# Fitting a helical minibinder to Cas2

How can a pair of helices cover a surface that mixes oily side chains, charges and exposed backbone? That is the problem posed by this site on the CRISPR-associated endoribonuclease Cas2 from Gammaproteobacteria, where leucine-rich strands lie beside polar residues and loops. Burying hydrocarbon is generally favorable, but a polar group stripped of water needs a new partner.

Target sequence: MPKPLWLIGYDIACPKRLRKMQRRCASQGWALQKSLFLFALTVPERQALCRELQRLIDPQEDRLLCLPFDTPPGSFHLGPRSDYLLIHTDPRLNDFVF

Starting binder, 91 residues: MSEKLEEALRKLEELRELKRALEELAEIASEKLEEKIEQDIYVLFRAISNIKKAIEAGEDPKKIISALEMLLKAFREELEIHREEYEREVQ

Modelled complex:
Amino acid sequence: MPKPLWLIGYDIACPKRLRKMQRRCASQGWALQKSLFLFALTVPERQALCRELQRLIDPQEDRLLCLPFDTPPGSFHLGPRSDYLLIHTDPRLNDFVF
Amino acid sequence: MSEKLEEALRKLEELRELKRALEELAEIASEKLEEKIEQDIYVLFRAISNIKKAIEAGEDPKKIISALEMLLKAFREELEIHREEYEREVQ
């Protein structure tokens, strides 16, 4: 069973903290943009990652986002942003109308 | 109804409008640029869906507003990058 996907994003005011956050996210996740990453993690792994990332931010100046990122099976490839999200041809947008 | 919830709903609509702007640009963009824009559209579609679920589940409107502000900032920057790339392609 594939691990759940999580969208993690951040907005960091300090250049030094930003570089640390970027390096940490890039070491394990897949960049969608400069401040948005996708991670495949079990719930306990996500909890541990979020605790680690929270230690990298200043809660008065910085923000951290973590949202579930559900993807239909076989319609999404994880990897460098430019190479992987553009492969799926599934009309998934119609499947998630609310 | 709280003012914070109303603010969150207004910002969610701003995010939907941003998604539509990306869709409009994708319609006229080259194949390579379209592929990049479609990635952003998909991420926004999923983020909007999950924020709607969080609102329906009663999540703290302040957290919702914070998430929306981050997403709006990130994708407004992306739209501008894509618009600049489009302008270069049509010169």
């Amino acid at each position: 069973m594939p691990k759940p996907l999580w969208l993690i994003g951040y907005d960091i005011a300090c250049p030094k903290r930003l570089r640390k956050m970027q390096r940490r996210c890039a070491s394990q996740g897949w960049a969608l943009q400069k401040s948005l990453f996708l991670f495949a993690l079990t719930v306990p792994e996500r909890q541990a990652l979020c605790r680690e990332l929270q230690r990298l931010i200043d809660p008065q100046e910085d923000r951290l986002l973590c949202l579930p990122f559900d993807t239909p099976p076989g319609s999404f490839h994880l990897g460098p942003r430019s190479d992987y999200l553009l492969i799926h041809t599934d009309p998934r947008l119609n499947d998630f109308v609310f | 109804m709280s003012e914070k919830l109303e603010e969150a709903l207004r910002k969610l609509e701003e995010l939907r409008e941003l998604k539509r702007a990306l869709e409009e640009l994708a319609e006229i963009a080259s194949e390579k640029l379209e592929e990049k824009i479609e990635q952003d559209i998909y991420v926004l579609f999923r983020a909007i869906s999950n924020i709607k679920k969080a609102i329906e589940a009663g999540e703290d409107p302040k957290k919702i507003i914070s998430a929306l502000e981050m997403l709006l900032k990130a994708f407004r920057e992306e739209l501008e990058i894509h618009r600049e790339e489009y302008e270069r392609e049509v010169q």

The binder meets the target through helices 2 and 3. Each mutant is made from, and compared with, the best design so far, called the template. All structures and effects on binding described here come from computation, not experiment.

## A47W

Binder A47, on helix 2, only grazes target L67. What happens when it becomes tryptophan?

The substitution is expected to hurt and is not kept. The mutant cannot be placed on the target with confidence, so its contacts are unknown, but the indole may need more room than this position offers.

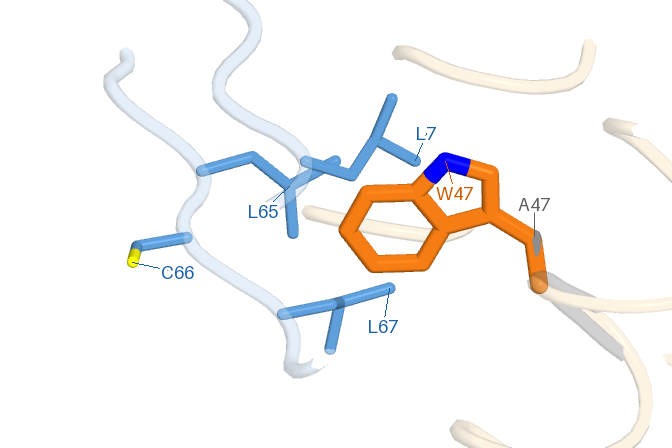
A47W laid onto the template's pose, with the old side chain gray, the new one orange, and target L7, L65, C66 and L67 blue. In every panel, a dashed line is a polar contact in that particular model; a bond that most other predictions lack is treated as absent in the text.

## Y42M

Binder Y42, on helix 2, rests against target F69 and F76. Can methionine take its place?

The change is computed to be unfavorable, so tyrosine stays. No reliable pose emerges; perhaps a flexible chain replaces a flat ring poorly among aromatic neighbors.

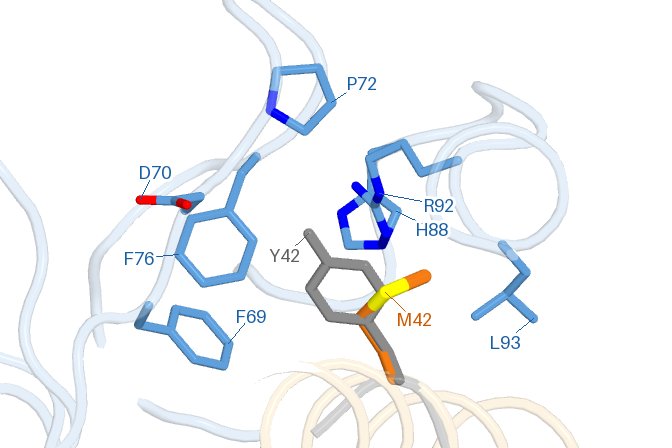
Y42M laid onto the template's pose, with target residues including F69, D70, P72 and F76.

## E38Y

Binder E38, on helix 2, has no lasting contact with the target. Does tyrosine make a difference?

It is predicted to be harmless but no help, and the template stands. Y38 finds no steady partner either, which probably explains the indifference.

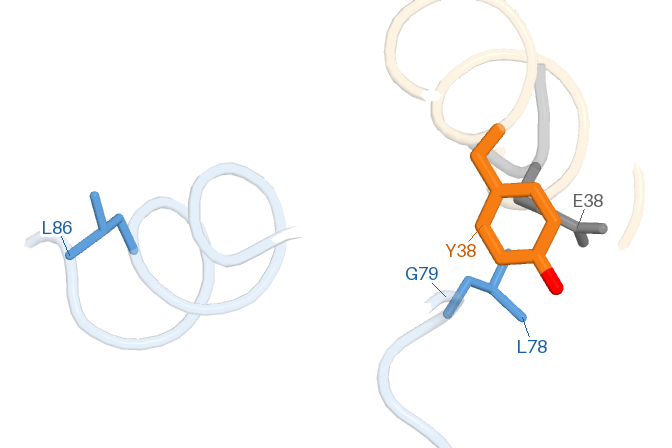
E38Y with target L78, G79 and L86.

## K53R

Binder K53, on helix 2, brushes target D70. How does arginine compare?

The computed effect is neutral, and lysine remains. R53 forms a salt bridge with target D70, but the cost of taking water from both charges may cancel the gain.

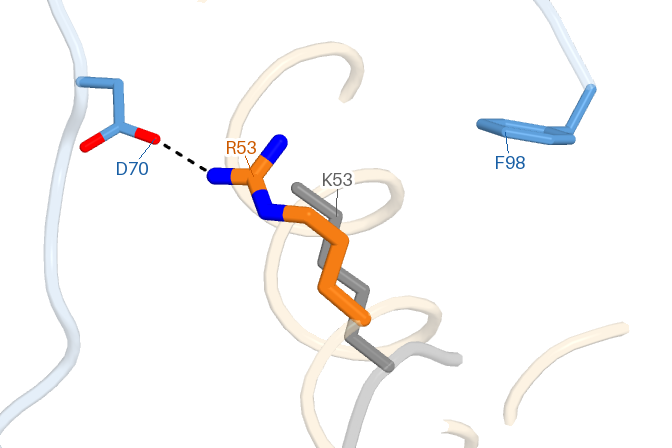
K53R with target D70 and F98.

## E38Y + M70I

Binder E38 lacks a steady partner, while M70, on helix 3, lies across target G9, Y10, R63, L64 and L65. What follows from making them tyrosine and isoleucine?

The pair is expected to help, and this mutant becomes the template. Y38 still makes no steady contact, and I70 covers the same strand residues as methionine. Binder Q39, E69 and L71 gain packing against target I87, R63 and L36, respectively, while binder R46 loses its packing against target D70.

Since E38Y alone is neutral, M70I is the likely contributor. The branched, less flexible isoleucine may give up less freedom when it settles onto the strands.

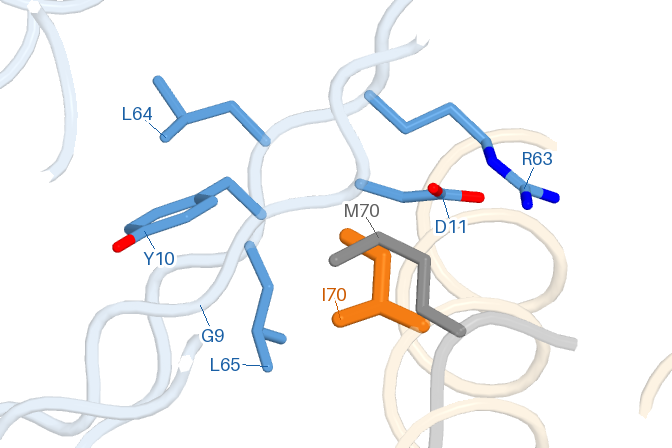
M70I with target G9, Y10, D11, R63, L64 and L65.

## R46Y + A67L

Binder R46, on helix 2, leans on target F69 and hydrogen-bonds to the backbone of target D70. Binder A67, on helix 3, touches target L65. How do tyrosine and leucine fare in their places?

Together they are predicted to be very harmful, and neither is kept. Y46 meets target F69, T71 and P72 without the hydrogen bond, and the new leucine stays against target L65. The binder shifts, separating its Q39 from target I87 and its I51 from target L67. The missing bond or the added bulk could be responsible.

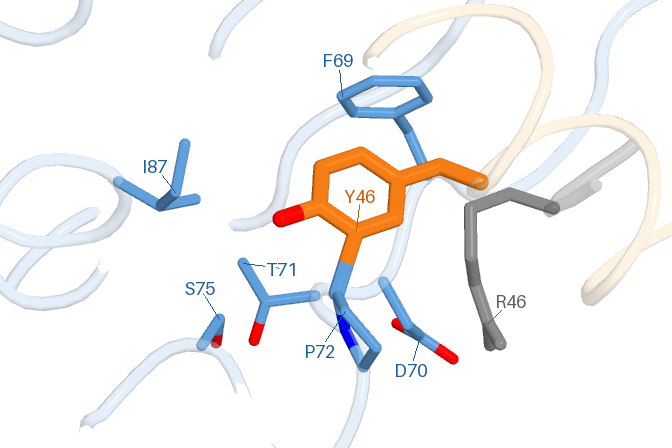
R46Y with target residues including F69, D70, T71 and P72.

## E69D

Binder E69, on helix 3, lies against target R63 and forms a salt bridge with it. Does shortening the acid matter?

Little change is predicted, so the template stays. D69 keeps the salt bridge without the packing, the pose shifts, and binder Y42 leaves target I87. The acid's exact length seems unimportant.

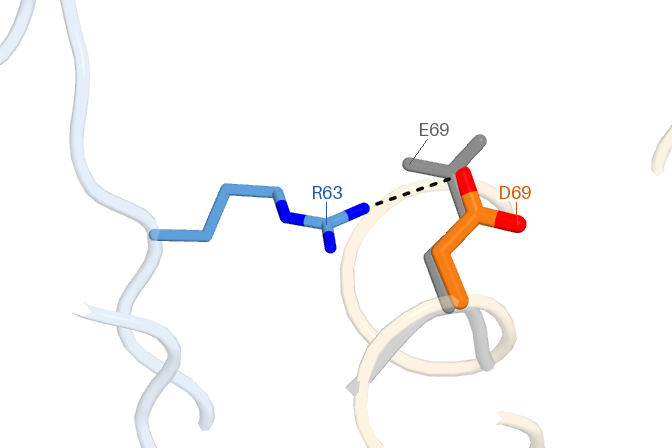
E69D with target R63.

## L71I

Binder L71, on helix 3, contacts target L36 and L65. What does its isomer do?

Isoleucine is computed to be unfavorable and is dropped. I71 reaches only target L65. As the pose shifts, binder Q39 and Y42 lose target I87 and F76, respectively, and binder R46 loses its bond to the target backbone. Leucine, which branches farther from the main chain, probably spans this patch better.

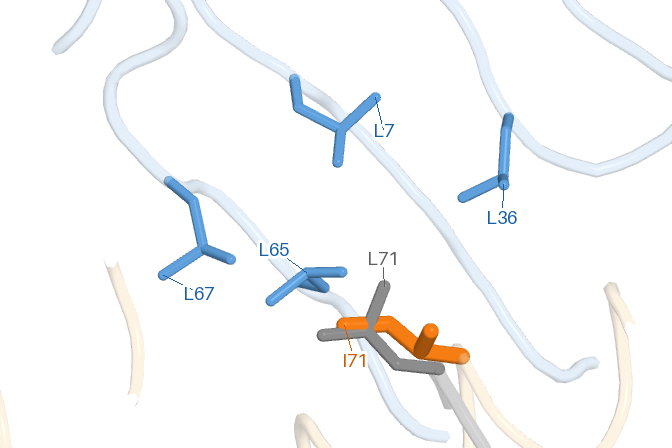
L71I with target L7, L36, L65 and L67.

## V43I

Binder V43, on helix 2, sits against target L32. What is the effect of an extra carbon?

It is expected neither to help nor to hurt, and valine stays. I43 still meets target L32, while the binder's Q39 and Y42 part from target I87 and F76. The added carbon appears to fit without finding a new partner.

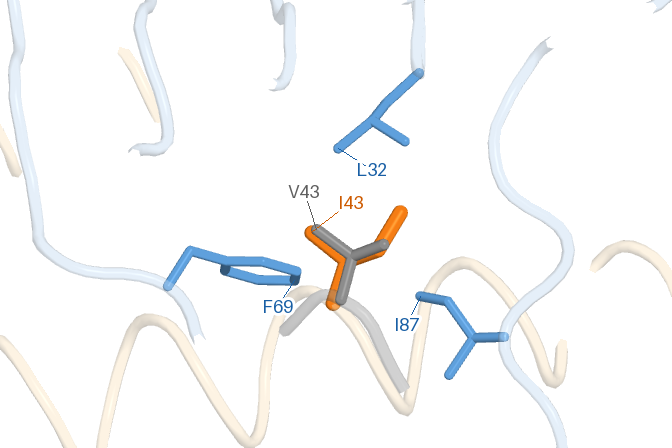
V43I with target L32, F69 and I87.

## N50Y

Binder N50, on helix 2, hydrogen-bonds to the backbone of target P68. How does an aromatic ring compare?

The exchange is predicted to be about neutral and is not adopted. Y50 lies against target L67 and P68 in a shifted pose, while binder Q39, V43 and I51 lose target I87, L32 and L67, respectively. The new packing may roughly repay the lost bond and contacts.

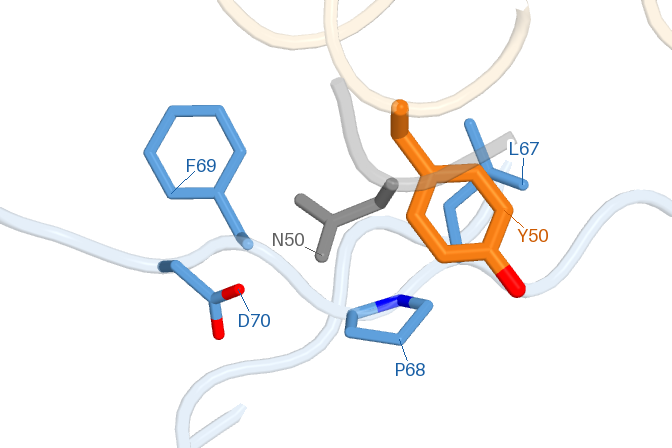
N50Y with target L67, P68, F69 and D70.

## E34K

Binder E34, on helix 2, makes no persistent target contact. What comes of reversing its charge?

Lysine is predicted to be helpful and joins the template. K34 has no steady partner either. Elsewhere, binder Y42, V43 and R46 gain packing with target T71, L7 and D70, respectively, and binder F75 loses target Q33. Direct contacts do not explain the result; an effect on overall charge or on the helix is possible.

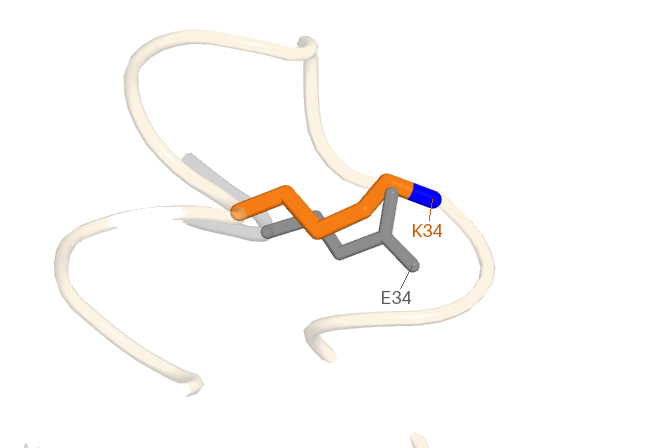
E34K, with no target residue close enough to be drawn.

## I51F + A74V

Binder I51, on helix 2, touches target L67, and binder A74, on helix 3, touches target L36. What happens when both grow?

This mutant is expected to hurt and is set aside. Both residues keep their partners, and V74 adds target Q33. The shifted pose brings other contacts, including a hydrogen bond from binder D40 to target Q33, but binder Y42 loses target F69 and T71, and binder E69 stops packing against target R63. Either larger side chain might be pushing the binder out of its former seat.

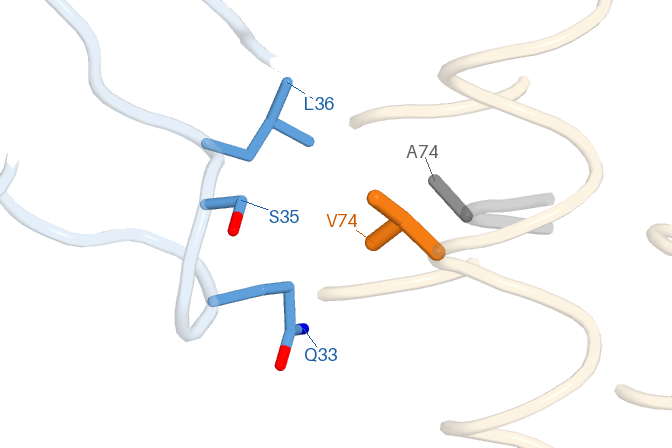
A74V with target Q33, S35 and L36.

## R46N

Binder R46 now contacts target F69 and D70 and hydrogen-bonds to the latter's backbone. What does the shorter, uncharged asparagine do here?

The substitution is computed to be strongly favorable and is carried forward. N46 retains the same contacts, including the bond, while binder Y42 trades target T71 for P72. So similar a set of contacts hardly explains the size of the effect. Plausibly, a short amide reaches the backbone without the cost of immobilizing and partly burying a long, charged chain.

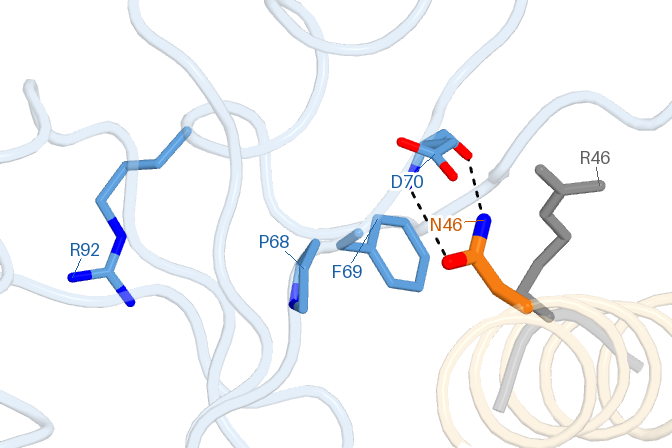
R46N with target P68, F69, D70 and R92.

## A74S

The methyl group of binder A74 rests on target L36. Does adding a hydroxyl change things?

Serine is predicted to be harmless, with no gain, so alanine remains. S74 hydrogen-bonds to target Q33 in place of the leucine contact, apparently an even trade.

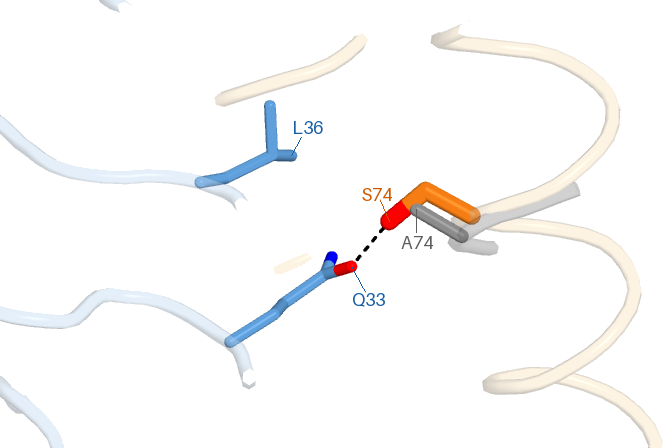
A74S with target Q33 and L36.

## A67S

In this template, binder A67 only skims target L65. How does serine fare here?

The computed outcome is essentially unchanged, and the template holds. S67 has the same glancing contact, so its hydroxyl is probably too little buried to cost much.

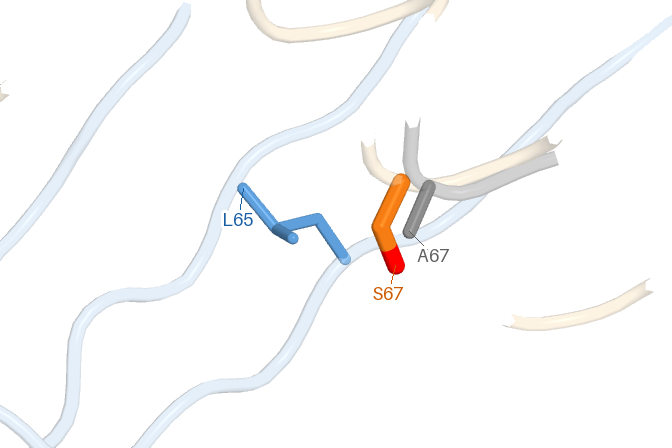
A67S with target L65.

## A47F

Binder A47 lies just within reach of target L7 and L67. What does a phenyl ring do beside these leucines?

It is expected to hurt badly, and alanine is retained. F47 does press against both, but binder V43 loses target L7, binder N50 loses its packing with target P68, and binder Y42 moves from target P72 to F76. Together with A47W, this suggests that a large ring here wedges its neighbors away from the target.

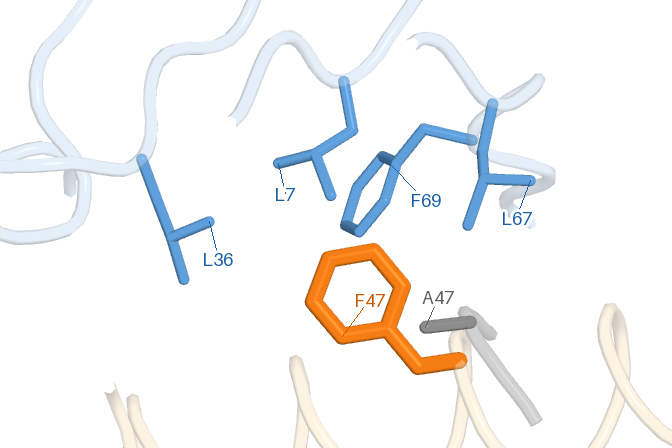
A47F with target L7, L36, L67 and F69.

## N50M + I70W

Binder N50 touches target P68 and bonds to its backbone, while binder I70 covers target G9, Y10, R63, L64 and L65. What results from methionine and tryptophan at these positions?

The combination is computed to be highly unfavorable and is discarded. It yields no trustworthy pose from which to read contacts. Because position 50 tolerates tyrosine in an earlier template, crowding by tryptophan is a reasonable suspicion, but neither substitution is tested alone.

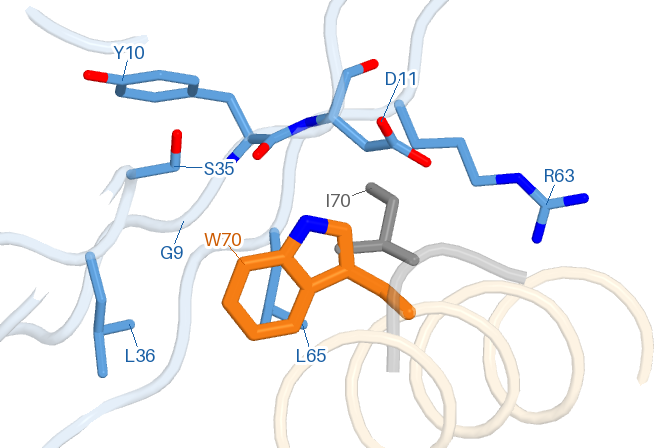
I70W with target residues including G9, Y10, D11, R63 and L65.

## Q39M

Binder Q39, on helix 2, lies against L86 and I87 in a target loop. How does a nonpolar chain of similar length compare?

Methionine is predicted to make little difference, and glutamine stays. M39 keeps only target L86, while binder N50 gains a hydrogen bond to target D70. These small changes may offset each other.

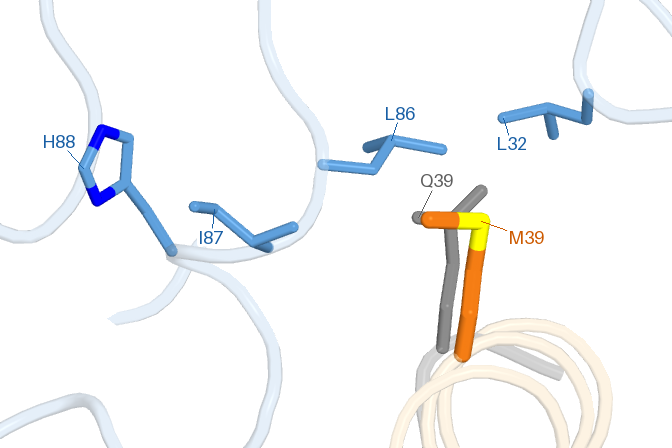
Q39M with target L32, L86, I87 and H88.

## Y42F + N46R

Binder Y42 contacts target F69 and P72, binder N46 contacts target F69 and D70, and both hydrogen-bond to the backbone of target D70. What if the tyrosine loses its hydroxyl and arginine returns?

The pair is predicted to be very harmful and is not kept. In a shifted pose, F42 meets target F69, T71, I87 and F96 but makes no backbone bond. R46 keeps its own bond and its contact with target F69. Undoing the strongly favorable R46N probably accounts for much of the loss, leaving the hydroxyl's share uncertain.

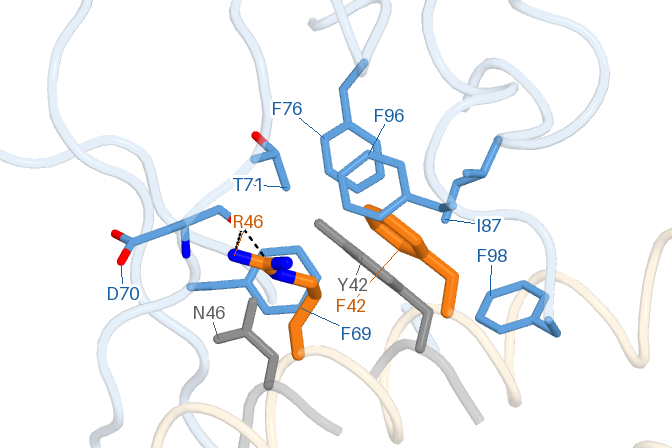
Y42F + N46R with target residues including F69, D70, T71, I87 and F96.

## E34K + E38Y + R46N + M70I

The best design overall is the template produced by R46N. Its four substitutions together are computed to be far more favorable than the starting sequence, and its interface is modelled with confidence.

Final sequence: MSEKLEEALRKLEELRELKRALEELAEIASEKLKEKIYQDIYVLFNAISNIKKAIEAGEDPKKIISALEILLKAFREELEIHREEYEREVQ

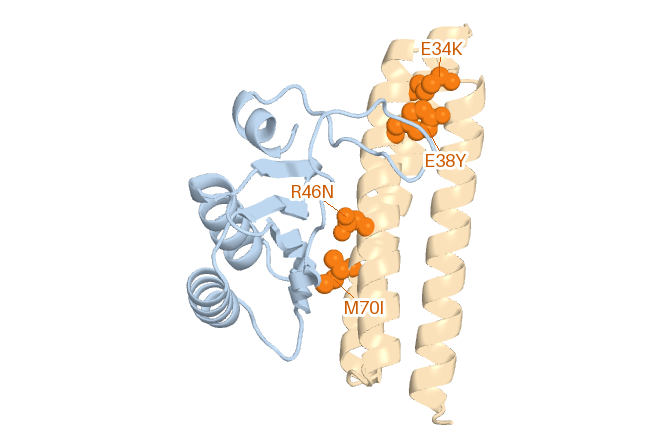
The whole final complex, with the target pale blue, the binder pale orange, and side chains that differ from the start as orange spheres.

## What this target wants from a binder

Over the target's strands, the predictions favor aliphatic side chains of the right shape. Binder I70 covers the patch around target G9 and L65, with leucine preferred to isoleucine next door at binder position 71. Binder V43, I51, A74 and F75 extend the cover across target L7, L32, L67 and L36, and binder K73 pairs with target D11.

Along the target loop from P68 to P72, they favor packing combined with hydrogen bonds to the backbone, supplied by tyrosine at binder position 42 and, especially, asparagine at 46. Binder N50 bonds to this backbone too, although tyrosine does about as well there. Away from direct contact, lysine is favored over glutamate at binder position 34, while Y38 shows no benefit of its own.

The predictions argue against large rings at binder position 47 and methionine at 42. Bulkier residues at binder positions 51, 67, 70 and 74 also call for caution, though that evidence comes only from paired substitutions. An added salt bridge or hydrogen bond, as at binder position 53 or 74, need not improve predicted binding, so each new contact should be weighed against the water and the neighboring contacts it displaces.